User: The target is inositol-phosphate phosphatase from Nocardioides: MLVATGFSYDRDVRRAQAESLVRLLPQVRDIRRLGSCALDLCLLGSGHLDGYVEEGVNLWDHAAAALVARAGGARWELLAGASGRDLLVAAPAASYDAFRDAVLGAGYARSGGPSPRGE

The starting design is a 65-residue minibinder: MTEKEYLKKGFLKLLAMFIEYDFNGSKGEKIAKIFLEQLDKNLDIVPPNPKDQEKYEELKRRYGR

The predicted pose of the binder on its target:
């Protein structure tokens, strides 16, 4: 499982992302940091990537890429991130629930808080 | 900014990205064709200009639609 992510310029958010990544990293084959959410989502839709997770991504800025990824067979949700920003979680539809559970278990999202419905 | 304005910016960003980044292979062709289909569904919110039209036509030549 190749998983794409990115890191916030905010040092406190980035520390939280790093802590969650420690727990996520043993559950995946490798991480990719390509520097573009739009590229990551398109590569997810094409099957070049197997997952995407990043806090601090504004869905409205990437809505077109999210539509392309979904049309390519991915599912995604916006969740409440651990640092209080939107967390975008995406993976192929068949493995989405398993990927989301790994992301939640790693600590990326606020536990017990309201979650927006994606799509 | 409205939802339509965000989508317009996103489609123009993707158009530039697909021109610049070559998605070689059958997986790349698949996602480029999906992008073109999504763009075609949203042409009413992506206003025409010669530069963006040229990119769109080039992408269609490259990926066969």
């Amino acid at each position: 499982m190749l998983v794409a992510t990115g890191f916030s310029y905010d040092r406190d958010v980035r520390r939280a992302q790093a802590e969650s990544l420690v727990r996520l990293l043993p559950q995946v084959r490798d991480i990719r940091r390509l520097g573009s959410c739009a590229l990551d989502l398109c590569l997810l839709g094409s099957g070049h990537l197997d997952g995407y997770v990043e806090e601090g991504v504004n869905l409205w800025d990437h809505a077109a890429a999210a539509l392309v990824a979904r049309a390519g067979g991915a599912r995604w949700e916006l969740l409440a991130g651990a640092s209080g920003r939107d967390l975008l979680v995406a993976a192929p539809a068949a493995s989405y629930d398993a990927f989301r559970d790994a992301v939640l278990g790693a600590g990326y999202a606020r536990s017990g808080g309201p979650s927006p419905r994606g799509e | 900014m409205t939802e339509k304005e965000y989508l317009k910016k996103g489609f123009l960003k993707l158009l530039a990205m697909f021109i610049e980044y070559d998605f070689n292979g059958s997986k790349g062709e698949k996602i480029a064709k999906i992008f073109l289909e999504q763009l075609d569904k949203n042409l009413d919110i992506v206003p025409p200009n010669p530069k963006d039209q040229e990119k769109y036509e080039e992408l269609k030549r490259r990926y066969g639609r």

Where does it sit?

Reply: Its first two helices and their connecting loop cover a largely helical, hydrophobic patch, spanning target residues A38 to H48 and L59 to G72. Nothing here is measured; every structure and outcome is a prediction.

User: The first round is S26P+K30R+N42Y, in binder helix 2. K30 grazes target G45 and G72, while the other two make no lasting contact. What's the binding verdict?

Reply: Favorable: stronger predicted binding, making this the current lead. R30 hydrogen-bonds to the backbone of target G45 and G72, while P26 and Y42 stay uninvolved. Arginine's several donors plausibly suit these backbone carbonyls, though no swap is tested alone.

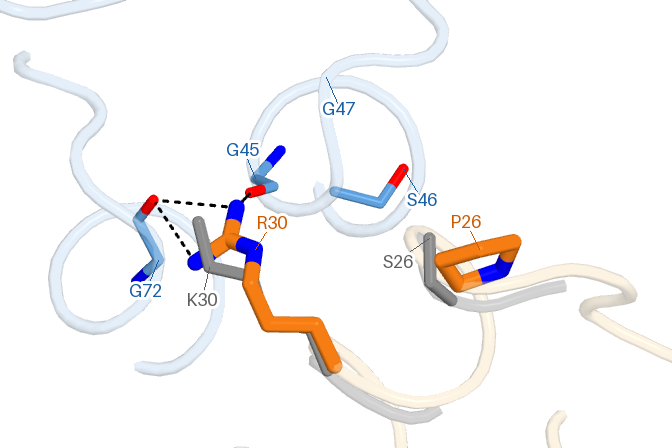
Binder K30R and S26P with target G45 and G72, showing old side chains in gray, new ones in orange and target residues in blue. Here and below, any dashes link polar atoms that lie close in one sampled model; the text goes by what most predictions agree on, which may be fewer bonds.

User: In binder helix 1, Y6 rests on target W60, and L14 on A64 and A65. Verdict on Y6R+L14W?

Reply: Highly detrimental in the prediction, so the lead stays. No reliable bound arrangement emerges. Tryptophan may be too bulky against the alanines, or arginine may suit W60 poorly.

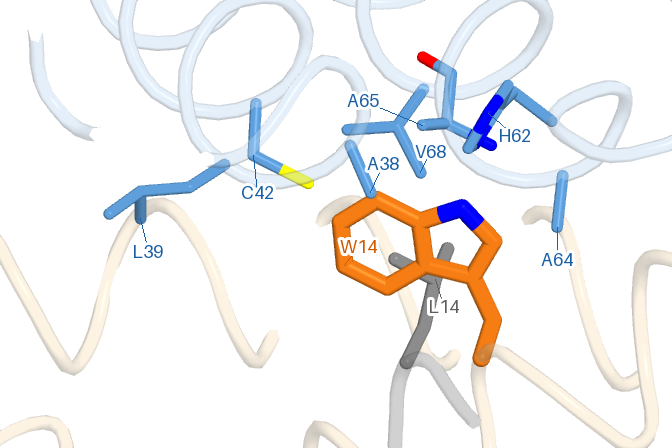
Binder L14W with target C42, A64, A65 and V68.

User: Binder L7 touches target A63 and L67, and binder F18 meets C42. Is binding enhanced by L7Q+F18M, in helix 1?

Reply: No, predicted binding is greatly diminished, and the pair is dropped. The binder cannot be placed with confidence. Burying a polar amide among hydrophobic groups is probably costly, and losing the F18 ring may also matter.

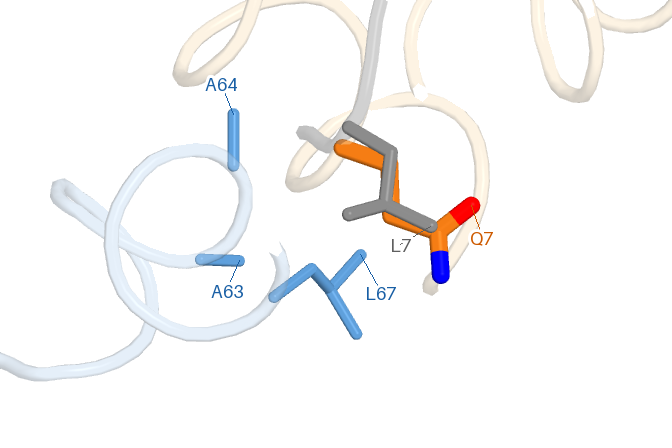
Binder L7Q with target A63, A64 and L67.

User: Binder L14 lies on target A64 and A65, the binder's loop residue F23 on L39, C42 and L43, and its helix 2 residue I31 on G45, S46 and V68. Would L14F+F23V+I31A hold the target more firmly?

Reply: No, far less firmly, as modelled, and the lead stands. There is no dependable pose. Enlarging one side chain while shrinking two could leave both crowding and cavities.

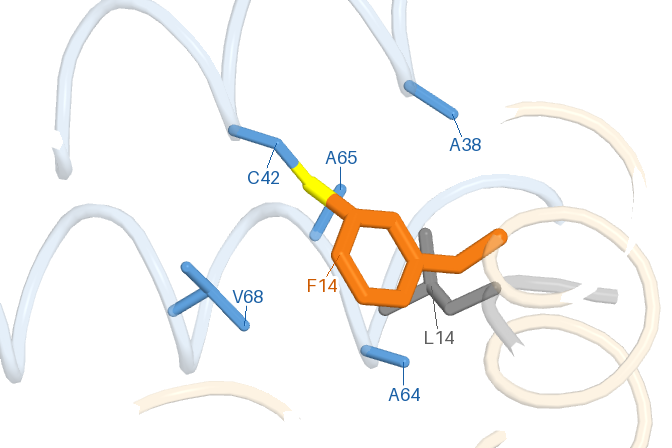
Binder L14F with target A38, C42, A64 and A65.

User: Binder I19, in helix 1, has no stable target contact, and Y21, in the following loop, leans on target L39. Does I19V+Y21M reduce binding?

Reply: No, it increases predicted binding and becomes the current lead. M21 still meets L39, and V19 stays off the target. Binder I31 replaces F23 against target C42, and binder M17 leaves target A38. Flexible methionine may let the loop settle better, but the contacts offer no clear explanation.

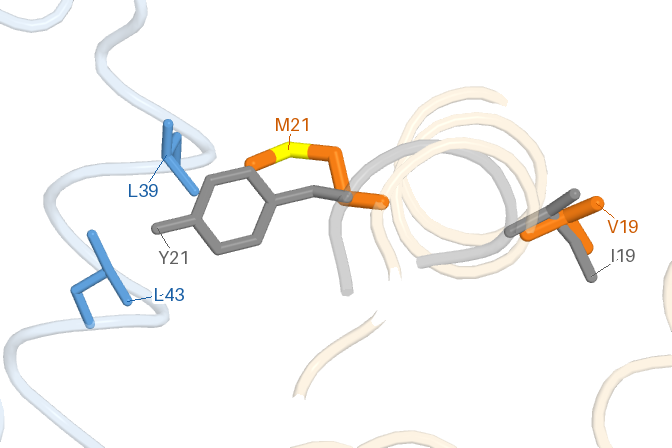
Binder Y21M and I19V with target L39 and L43.

User: Binder F11, in helix 1, covers target A64 and L67. In helix 2, G28 skims target H48, and R30 bonds to the G45 and G72 backbone. Characterise the effect of F11M+G28N+R30K.

Reply: Unfavorable: computed binding suffers badly, so none is kept. M11 retains only A64, N28 still skims H48, and K30 loses the hydrogen bonds. Binder F23 also leaves target L39. This fits a role for arginine at 30, although the missing F11 ring could share the blame.

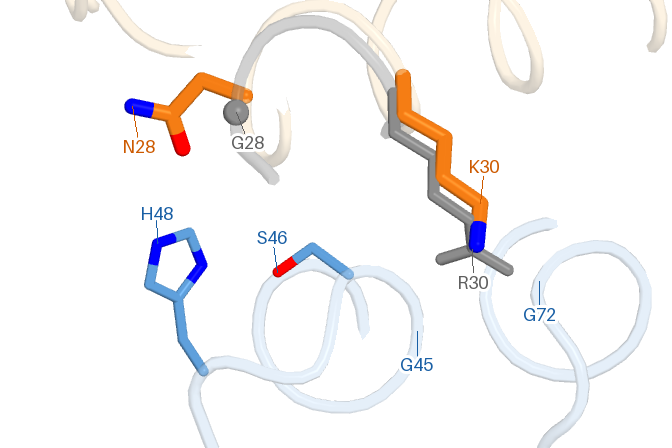
Binder R30K and G28N with target G45, H48 and G72.

User: Along binder helix 2, I31 contacts target C42, G45, S46 and V68, F35 contacts V68, and Y42 now reaches L67. What's the binding verdict on I31S+F35V+Y42W?

Reply: Unfavorable: much weaker predicted binding, leaving the lead unchanged. The binder's placement becomes uncertain. Serine and valine probably strip hydrophobic cover from V68, while tryptophan's part is unclear.

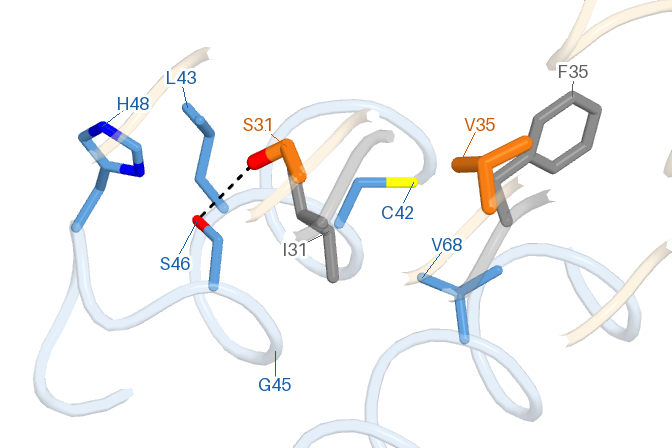
Binder I31S and F35V with target C42, S46 and V68.

User: Binder Y6 touches target W60, binder K9 has no regular partner, and K27, in helix 2, lies against target G47 and H48, bonding to the G47 backbone. Verdict on Y6S+K9Y+K27R?

Reply: Beneficial, by prediction, and this is now the current lead. S6 meets target L59 and W60, and binder Y9 and M1 gather on W60 as E3 leaves it. Binder K13 forms a salt bridge with target D61. R27 keeps the backbone bond and rests on S46 and H48. A smaller residue at 6 may let helix 1 resettle around W60, though the three contributions cannot be separated.

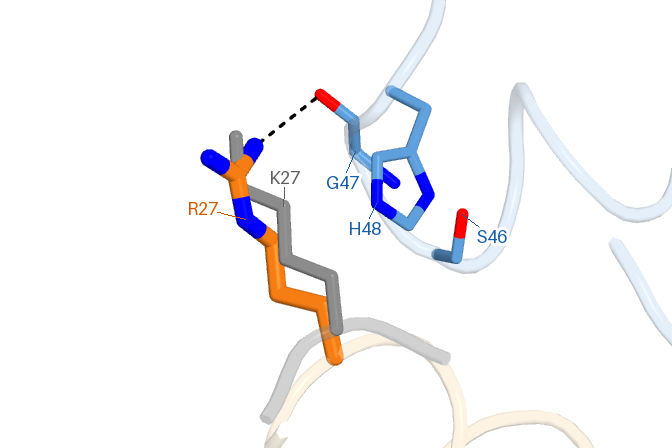
Binder K27R with target S46, G47 and H48.

User: In binder helix 1, S6 sits against target L59 and W60, while A16 makes no sustained contact. Is binding enhanced by S6T+A16D?

Reply: No, it is predicted to fall sharply, so the lead stays. T6 touches only W60, and D16 finds no partner. Binder M1 and Y9 leave W60, and the K13 salt bridge breaks. Both new residues favor helices less than those they replace, which might unsettle helix 1.

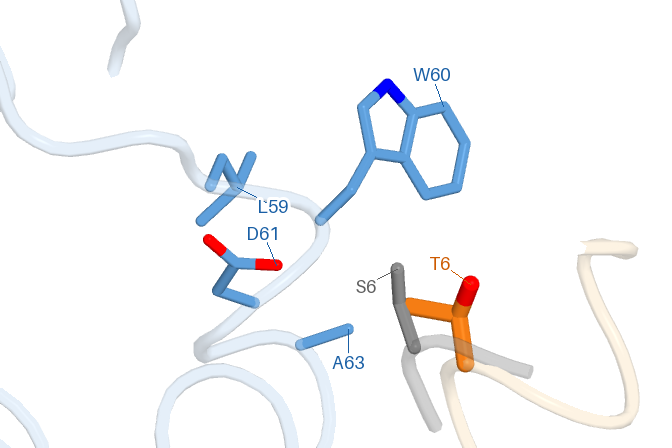
Binder S6T with target L59, W60 and D61.

User: Neither binder K8, in helix 1, nor its terminal R65 consistently touches the target. With K8R+R65Q, would it hold on more firmly?

Reply: Yes, more firmly in the prediction, and both swaps join the current lead. Neither new residue engages the target, so contacts do not explain the gain.

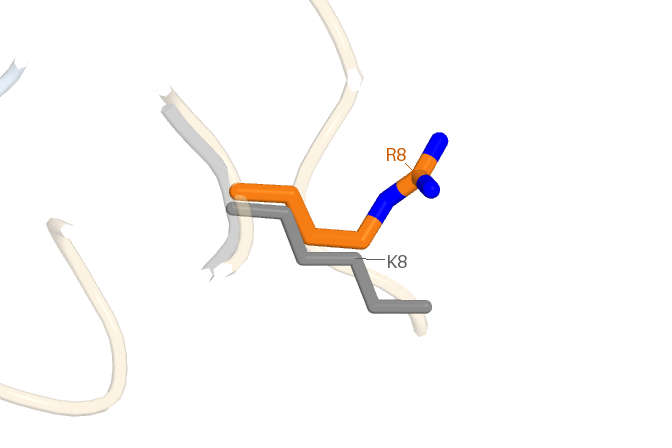
Binder K8R, with no target residue near enough to draw.

User: Binder P48 is in a loop, without a lasting target contact. Does P48L reduce binding?

Reply: No, computed binding increases, and the swap is carried forward. L48 also stays off the target. Removing proline's backbone constraint might help the fold, but that is conjecture.

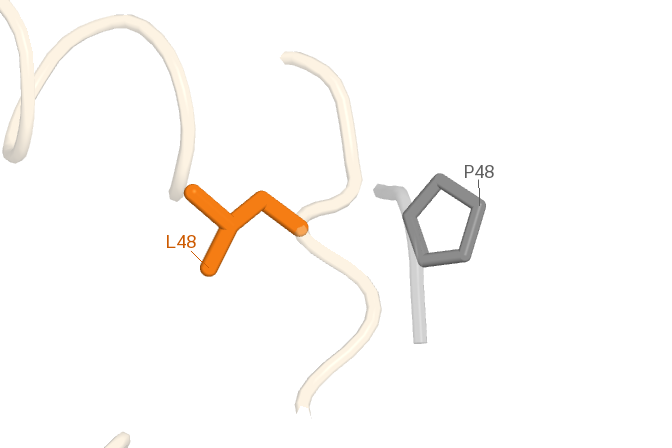
Binder P48L, with no target residue close enough to show.

User: Binder E3 brushes target L59, while in helix 2, F35 meets target V68 and Q38 meets V68 and A71. Characterise the effect of E3Y+F35Y+Q38L.

Reply: Neutral: predicted binding is about the same, so the lead is retained. Y3 settles on L59, Y35 keeps V68, and L38 trades A71 for L67. Binder L7 gains target A64, while binder F11 loses L67. The gains and losses may cancel.

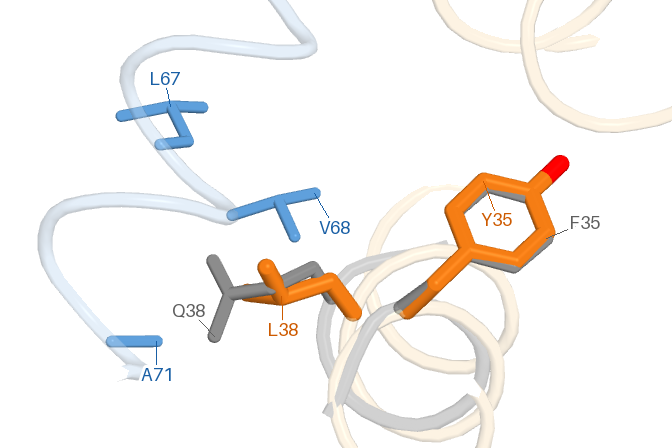
Binder Q38L and F35Y with target L67, V68 and A71.

User: Binder Y9 lies on target W60, and binder F11 on A64 and L67. What's the binding verdict on Y9F+F11H?

Reply: Unfavorable: far weaker modelled binding, and both are discarded. No trustworthy pose remains. Polar histidine on a hydrophobic patch is the likelier cause, though the lost tyrosine hydroxyl cannot be excluded.

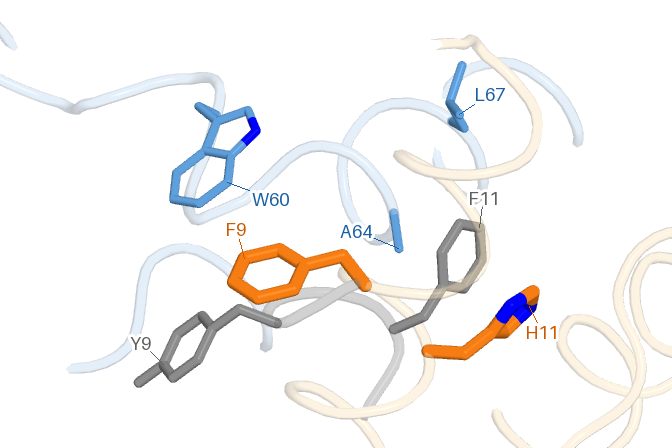
Binder F11H and Y9F with target W60, A64 and L67.

User: Binder L14 nestles against target A64 and A65. Verdict on L14K?

Reply: Predicted to be severely detrimental, so leucine stays. The complex has no well-defined arrangement. This round isolates position 14, where lysine would probably bury a charge against methyl groups that cannot compensate for it.

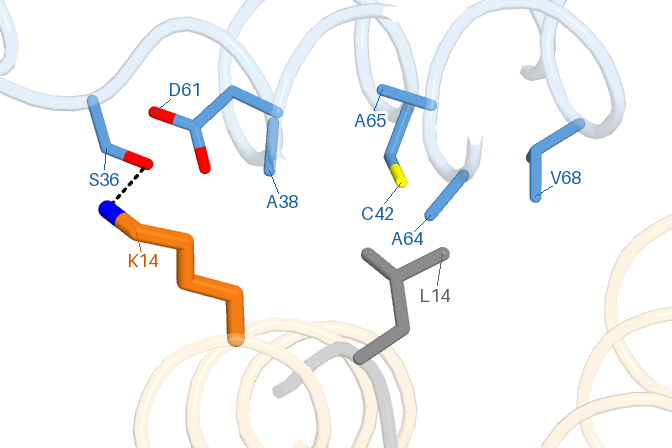
Binder L14K with target D61, A64, A65 and V68.

User: Binder M17, in helix 1, touches target L39 and C42. Binder R27 contacts S46, H48 and the G47 backbone, and binder Q38 contacts V68 and A71. Is binding enhanced by M17F+R27N+Q38V?

Reply: No, it is expected to be much diminished, and the lead holds. F17 keeps only L39, N27 only H48, and V38 only V68, while binder M21 loses target L39. Asparagine is probably too short for the backbone bond, but all three positions lose contact.

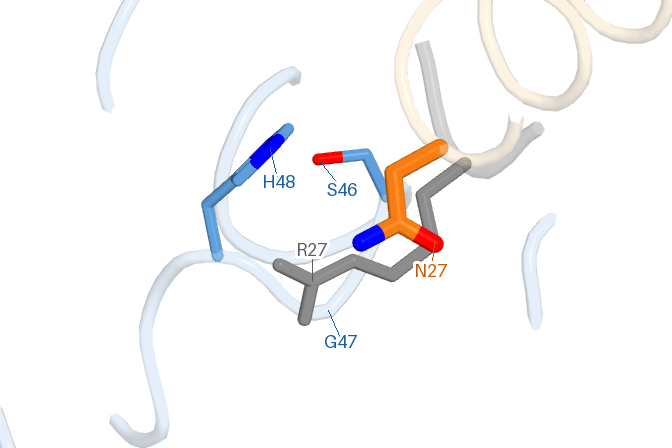
Binder R27N with target S46, G47 and H48.

User: Binder F11 covers target A64 and L67, binder F18 meets C42, and I34, in helix 2, meets target A71. Would F11M+F18V+I34Y give a firmer hold?

Reply: No, a far looser one is predicted, and the set is rejected. No convincing placement is found. Removing two aromatic rings may hollow out the interface, and tyrosine may crowd A71.

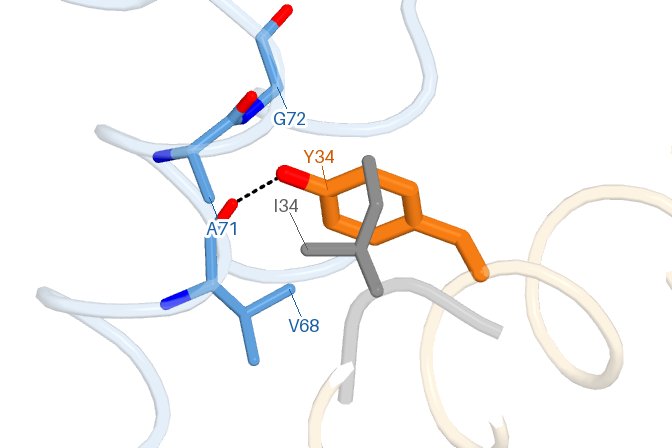
Binder I34Y with target V68, A71 and G72.

User: Binder E3 only just reaches target L59, and binder Y9 rests on W60. Does E3K+Y9G reduce binding?

Reply: Yes, it greatly reduces predicted binding, so the lead is unchanged. K3 reaches W60 and binder L7 gains target A64, but G9 has no partner, binder M1 leaves W60, and S6 leaves L59. Glycine removes the ring and may also loosen the helix.

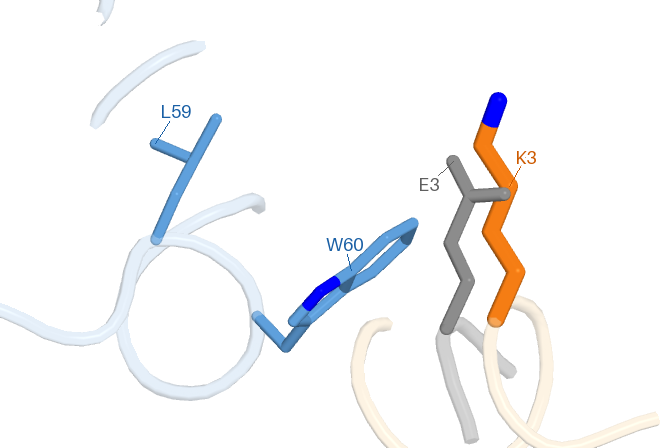
Binder E3K with target L59 and W60.

User: Which design is best overall?

Reply: The lead that emerges from the P48L round: MTEKESLRYGFLKLLAMFVEMDFNGPRGERIAKIFLEQLDKYLDIVPLNPKDQEKYEELKRRYGQ

It carries Y6S+K8R+K9Y+I19V+Y21M+S26P+K27R+K30R+N42Y+P48L+R65Q. It is predicted to bind far better than the start, with a confidently modelled interface.

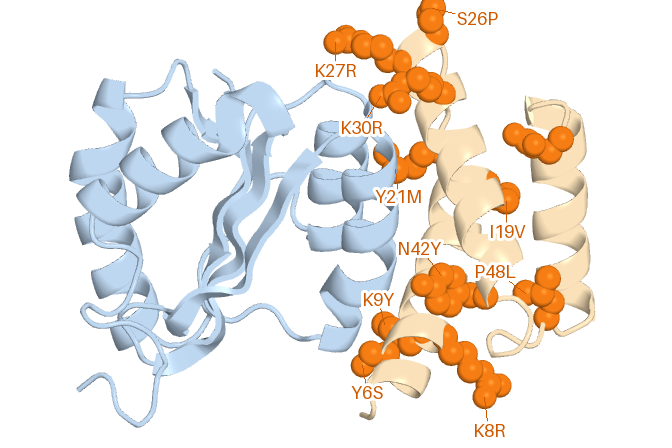
The final complex, with the target pale blue, the binder pale orange and side chains that differ from the start as orange spheres.

User: What does this target want from a binder?

Reply: The predictions favor a closely fitted hydrophobic center. Binder L7, F11 and L14 cover target A63, A64, A65 and L67. Binder M17, F18, M21 and F23 surround target L39 and C42, while binder I31, I34 and F35 extend the cover to target V68 and A71.

At the edges, they favor long hydrogen-bond donors, binder R27 and R30, for the backbone of target G45, G47 and G72, and a small residue at binder 6 with tyrosine at 9 around target W60. Binder positions 3, 35 and 38 tolerate some change.

The clearest thing to avoid is lysine at binder 14. With less certainty, because those swaps come in groups, the predictions also disfavor aromatic bulk at 14, polar residues at 7, 11 or 31, smaller side chains in the hydrophobic center, shorter donors at 27 and 30, and helix-weakening residues in helix 1.